# Side-chain substitutions in a minibinder against a Pseudomonas CdiI protein

The target was a CdiI immunity protein domain-containing protein from Pseudomonas.

Target sequence: MLKWPLFDLPFEPLLSYWLGGISTYDLEDTLGVTLSAYDPNNKDDRERIIKGFLLNDFDDLTYRHRYLMFKVLEEALKLPDFDFSTQFESDYDANTSMAWDETEIDDPRGFFEDIYKLASEEWKADLHKASLEDQSTW

Starting binder sequence: SQEERLLLVFIKILNFMTPKQRRDTISRLSDAELEIFKRAVEAAGDGSFQAVMDTIERVMAENAAAAQ

Folding the sequences together gives this model.
Amino acid sequence: MLKWPLFDLPFEPLLSYWLGGISTYDLEDTLGVTLSAYDPNNKDDRERIIKGFLLNDFDDLTYRHRYLMFKVLEEALKLPDFDFSTQFESDYDANTSMAWDETEIDDPRGFFEDIYKLASEEWKADLHKASLEDQSTW
Amino acid sequence: SQEERLLLVFIKILNFMTPKQRRDTISRLSDAELEIFKRAVEAAGDGSFQAVMDTIERVMAENAAAAQ
């Protein structure tokens, strides 16, 4: 069972973990201000958001952790009827407030497809290395 | 430090979990881990991650009560 670094706690990622870097709950005056300079529907800005605020959070984890993050995304994208707009919904009762909500993102599934493409490129060696291992031994 | 960056990644993920998920996750931490984590949230800055801090403190209080 792969654990969090530093803790004796199973690392079991959810699809929602991917958007943690653009969650502005309790961060409205800092991260919220920074992200307000970006247009998530502009292709170049979307790439900057993904690389600069989403992928980079996982740089300090291990290649095995990045593989599990990648796999949860890959499996969600295989579901043609899955509604990715739900990942952008804000709910202050559930402590979620996104930099851009589901009405502000033009193509929520496309956003996650762009994450998948960029992660495939940046983590190519890590993903290949992990794919050759018996994950049941983690 | 790398340890501080790893703690911050964990804090960010806890911050956008549902209250139930956050509490369930934090409840699995040892007292020593909770202290390390509490200091990391405090170091993140004034007012940041208050929902995470509130959950840590609630679990610590419950653990202390159970130990009586």

All structures and binding outcomes described here were computed by a predictive model rather than measured.

## Along the binder's first helix

The first variant carried E3D, near the start of helix 1, where the binder's glutamate rested against target L6. For E3D, the model expected binding to hold, and the starting design remained the incumbent, the best design so far. The shorter aspartate still reached target L6, suggesting that the extra methylene of glutamate added little.

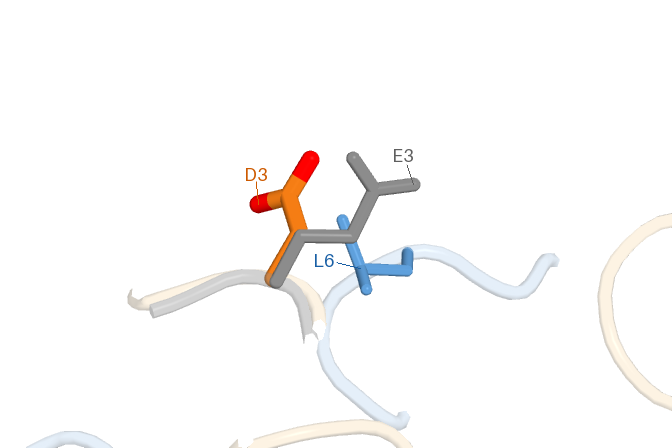
E3D beside target L6, with the old side chain in gray, the new one in orange and the target in blue. Here and below, any dashes link polar atoms that lie close in one sampled model; only those that persist from model to model count as bonds in the text.

Farther along the helix, I13L replaced an isoleucine lying against the target's aromatic W4 and Y17. The substitution was predicted to make the binder neither more nor less potent, and was not kept. Leucine retained both partners and added target F58, but the binder shifted, and its N15 lost a hydrogen bond to the backbone of target Y25. Gains and losses may have canceled out.

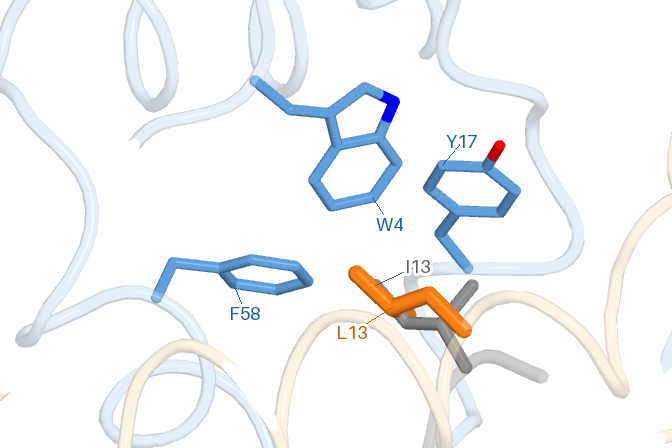
I13L among target W4, Y17 and F58.

I13Y put an aromatic ring in place of the same isoleucine, next to target W4 and Y17. In this variant, predicted recognition of the target was poorer, so isoleucine stayed. Tyrosine additionally touched target P13 and L14 and hydrogen-bonded to the backbone of target E12 and L14, while binder N15, F16 and P19 lost or exchanged partners. The site probably accommodated an aliphatic side chain more easily than a bulky ring with a polar tip.

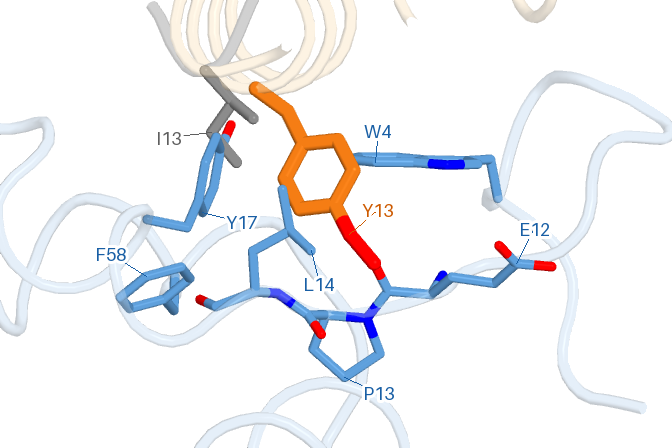
I13Y with target W4, E12, P13, L14, Y17 and F58.

## Around target Y17, F7 and S16

M17L altered the loop after helix 1, where the binder's methionine leaned on target Y17. With M17L, the binder was expected to bind more tightly, and this variant became the incumbent. Leucine met the same tyrosine, and elsewhere binder F37 came into contact with target F7. These contacts did not clearly explain the gain.

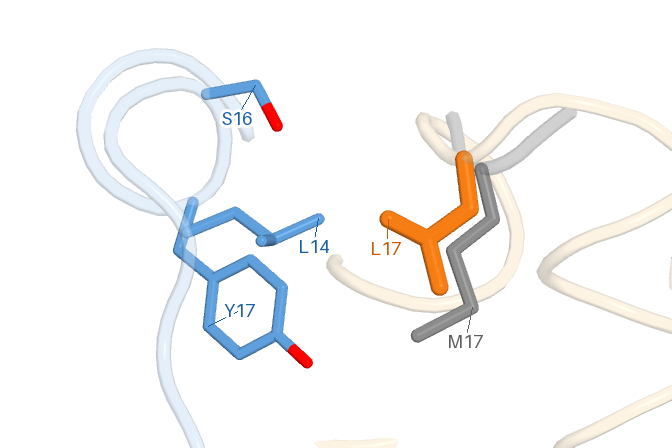
M17L near target L14, S16 and Y17.

In helix 3, F37L exchanged the phenylalanine that now touched target F7 for a smaller, aliphatic residue. Against the incumbent, the advantage in predicted binding went to the variant, and F37L was carried forward with M17L. Leucine only grazed target F7, and binder L17 lost contact with target Y17. Added contact thus could not account for the result; leucine may simply have fitted the binder's own fold better.

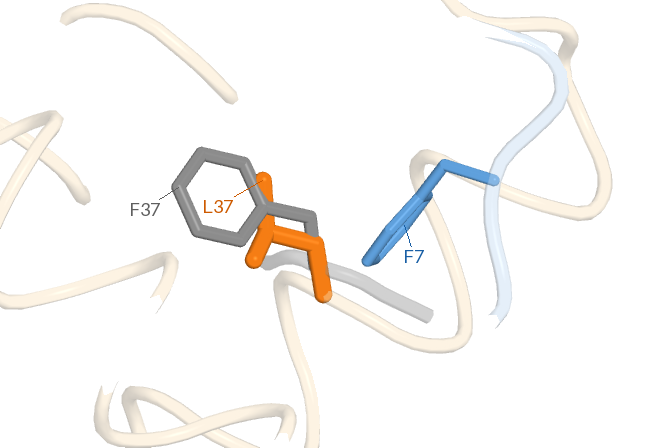
F37L beside target F7.

At the end of helix 1, F16T removed a ring that spread over target S16, G20, S23 and M98. When the variant was compared with the incumbent, its predicted binding was judged better, and it took over. Threonine kept only target S16 and M98. Elsewhere, binder Q2 reached target D60, binder K12 met target G20, and binder N15 hydrogen-bonded to target S23. A compact side chain may have let the helix settle more comfortably against these mostly small target residues.

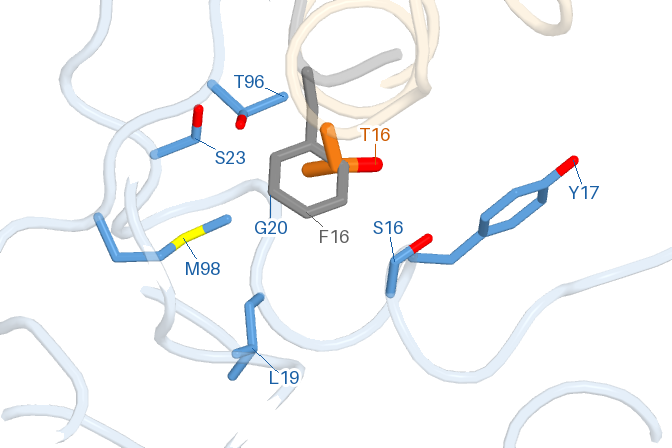
F16T with target S16, G20, S23, M98 and their neighbors.

L17S placed a small polar residue in the adjoining loop, where the incumbent's leucine again lay against target Y17. The model expected binding to stay level, and leucine was retained. Serine gave up the tyrosine and only brushed target T96, and the hydrogen bond from binder N15 to target S23 disappeared. The earlier gain at position 17 therefore perhaps owed more to removing methionine than to any packing by leucine.

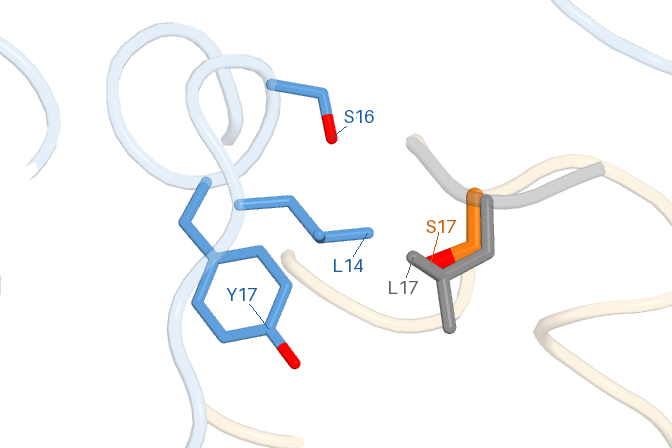
L17S near target L14, S16 and Y17.

## The acidic patch at target D57 and D60, and the edge at A94

V9N introduced an amide in the middle of helix 1, where valine sat against target D57. This left the binder's predicted potency about the same, and the incumbent stood. Asparagine preserved the contact and added a hydrogen bond to the backbone of target D57. A polar group must give up water to form such a bond, which may explain the lack of net benefit.

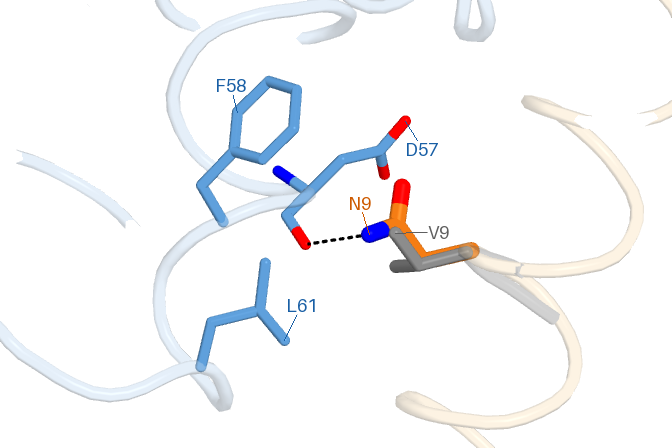
V9N with target D57, F58 and L61.

Q2R brought a positive charge to the start of helix 1, where glutamine touched target D60. In the Q2R variant, modelled recognition of the target was intact but no better, so glutamine stayed. Arginine lay against target D60 and hydrogen-bonded to its backbone without forming a salt bridge. Binder R5 already paired with that aspartate, possibly leaving little for another cation to contribute.

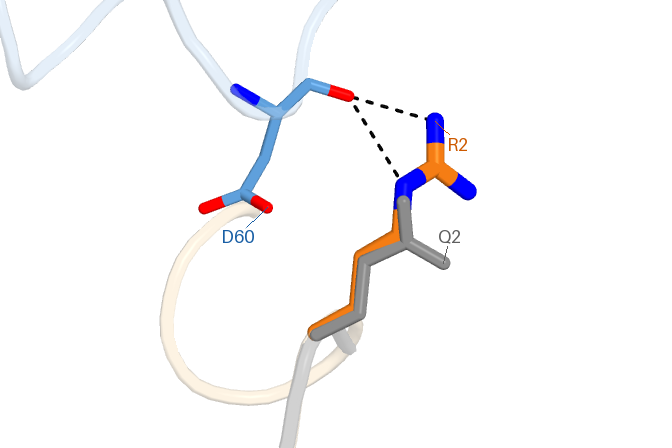
Q2R beside target D60.

At the start of helix 2, P19N replaced a proline resting on target A94. With P19N, the binder was expected to bind just as tightly, and the substitution was set aside. Asparagine still met target A94 and formed hydrogen bonds to target N95 and the backbone of target D93. These may have merely offset the loss of proline's rigidity, which often suits a helix's first turn.

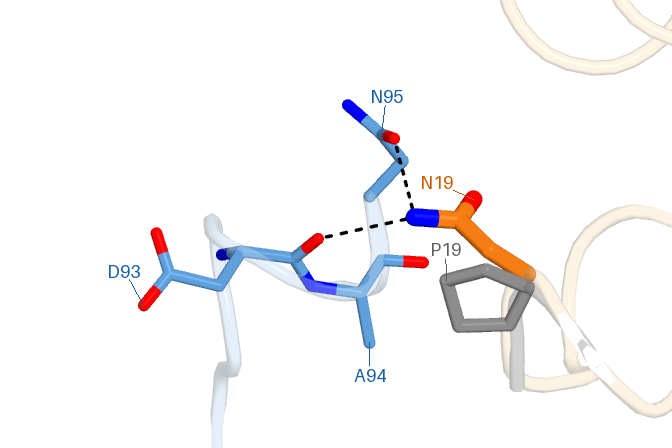
P19N with target D93, A94 and N95.

Back in helix 1, V9T swapped the valine against target D57 for a residue of similar shape bearing a hydroxyl. Between variant and incumbent, predicted binding was a tie, and valine remained. Like asparagine, threonine touched target D57 and hydrogen-bonded to its backbone. Position 9 appeared to accept modestly sized side chains whether polar or not.

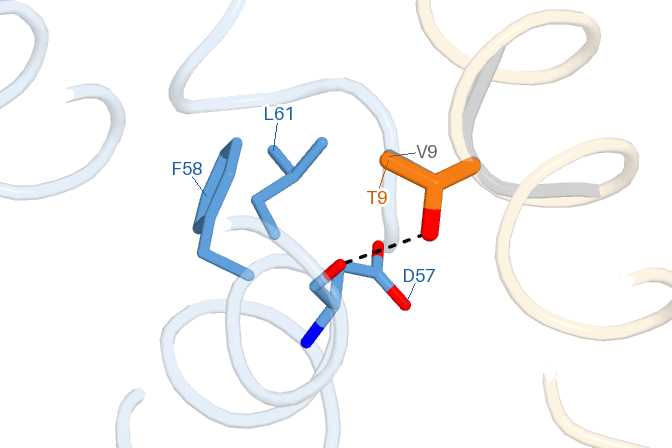
V9T with target D57, F58 and L61.

## The target's stretch from S16 to D26

Q50K changed a glutamine in helix 4 whose backbone hydrogen-bonded to target D26. Set against the incumbent, the variant was judged equivalent in computed binding and was not adopted. Lysine made the same backbone bond and no salt bridge. Because the interaction ran through the binder's main chain, the side chain probably mattered little.

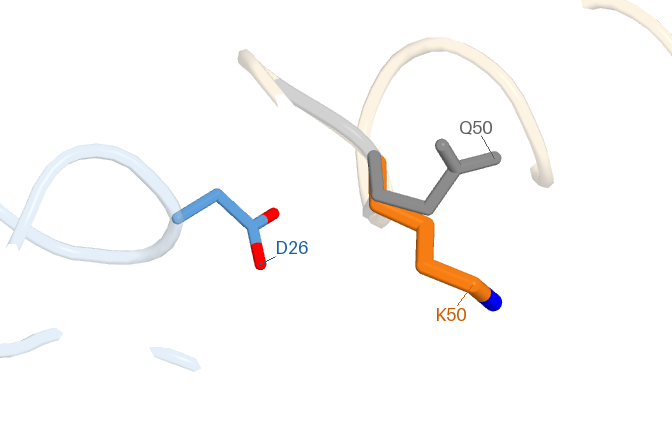
Q50K beside target D26.

T16I put a larger, nonpolar residue in place of the helix 1 threonine that touched target S16 and M98. For T16I, the model expected binding to hold, and threonine was kept. Isoleucine also covered target L19, G20 and S23, while binder K12 lost target G20 and binder N15 lost its bond to target S23. Those neighboring contacts thus seemed dispensable. Threonine and isoleucine are both beta-branched and smaller than phenylalanine, so shape may have mattered more than polarity.

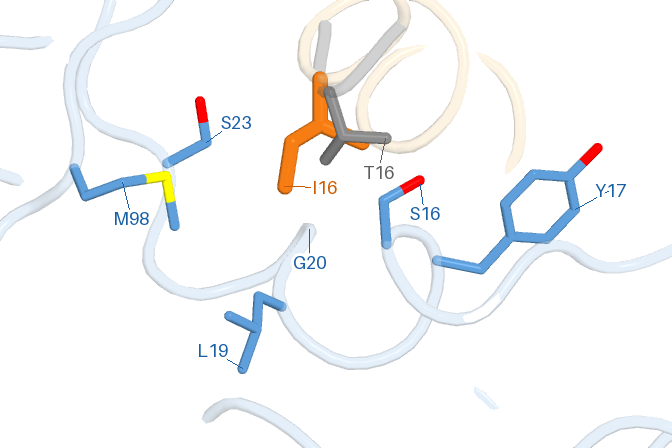
T16I among target S16, Y17, L19, G20, S23 and M98.

## The binder's second helix

R28V shortened and neutralized a helix 2 arginine that lay across target L9 and P10. The substitution was predicted to render the binder neither more nor less potent, leaving the incumbent in place. Valine touched only target L9, which binder T25 now reached as well. Arginine had probably contributed through its hydrocarbon stem more than its charge.

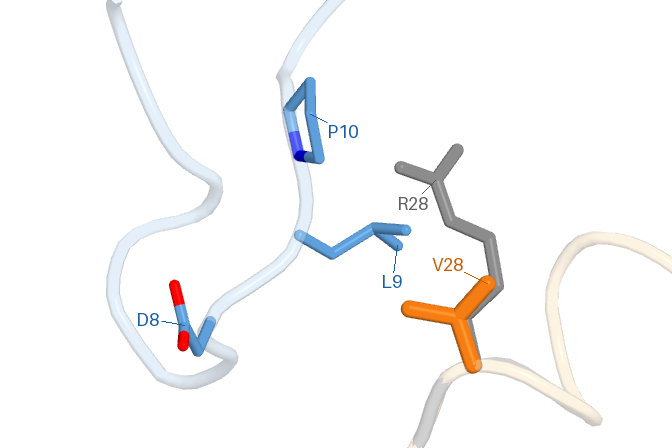
R28V with target D8, L9 and P10.

R28K kept the positive charge while replacing the same arginine over target L9 and P10. In this variant, predicted recognition was essentially unchanged, and arginine stayed. Lysine, like valine, met target L9 but not P10, suggesting that contact with the proline was optional.

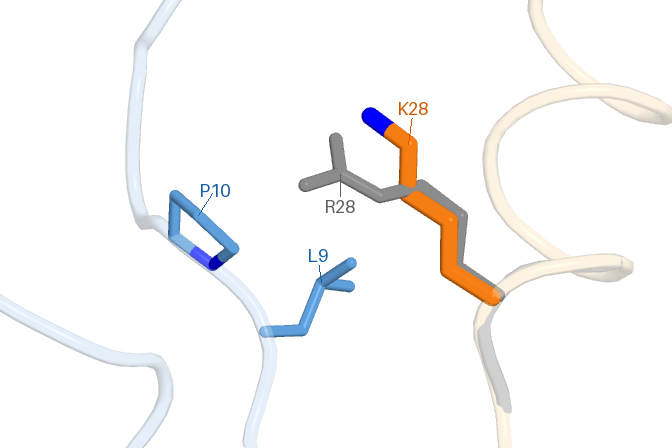
R28K beside target L9 and P10.

P19L offered a larger hydrophobic side chain where the binder's proline met target A94. With P19L, the binder was expected to bind about as tightly, and proline was retained. Leucine only skimmed target D93 and A94, while binder R22 gained a hydrogen bond to the backbone of target A94. Together with P19N, this suggested a tolerant edge of the interface.

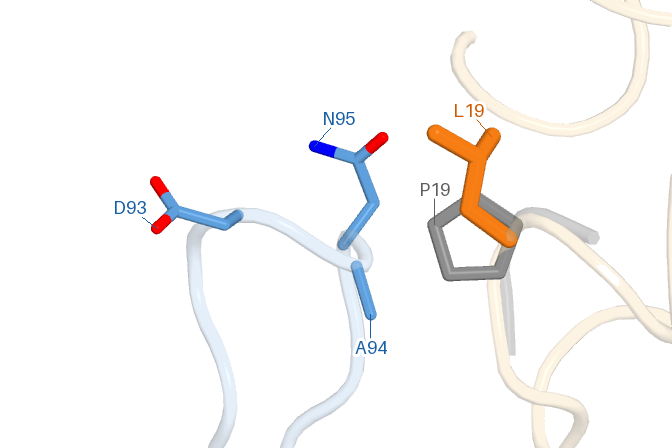
P19L with target D93, A94 and N95.

## The interface as a whole

The best design combined F16T, M17L and F37L. Its predicted binding was far better than that of the starting design, and its interface was modelled with confidence.

Best binder sequence: SQEERLLLVFIKILNTLTPKQRRDTISRLSDAELEILKRAVEAAGDGSFQAVMDTIERVMAENAAAAQ

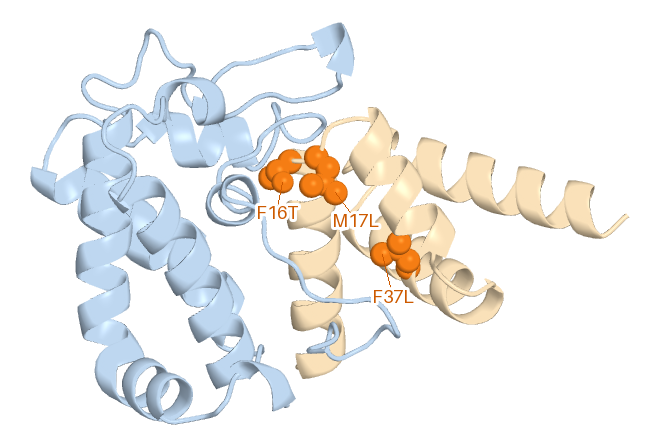
The whole final complex, with the target in pale blue, the binder in pale orange and the side chains changed by F16T, M17L and F37L as orange spheres.

In the modelled complex, binder L6, L7, F10 and I13 formed a hydrophobic face on helix 1 that covered target W4, P5, L6, F7, L9, Y17 and L61. Binder R5 and K12 flanked it with salt bridges to target D60 and D57, respectively. Binder L29 and E33 lay against target F7, binder F49 met target L27, and the backbone of binder Q50 and A51 bonded to target D26. Of these binder positions only 13 and 50 were varied, so the case for keeping the others rested on the structure alone.

Around that hydrophobic face and its basic flanks, the predictions favored a medium-sized aliphatic residue at binder position 13, a compact beta-branched one at 16, leucine or serine over methionine at 17, and leucine at 37. They were indifferent to the substitutions tried at binder positions 2, 3, 9, 19, 28 and 50, where extra hydrogen bonds or positive charge brought no clear benefit. They argued for avoiding tyrosine at 13 and phenylalanine at 16 and 37, even though those rings touched more of the target than the residues in the best design.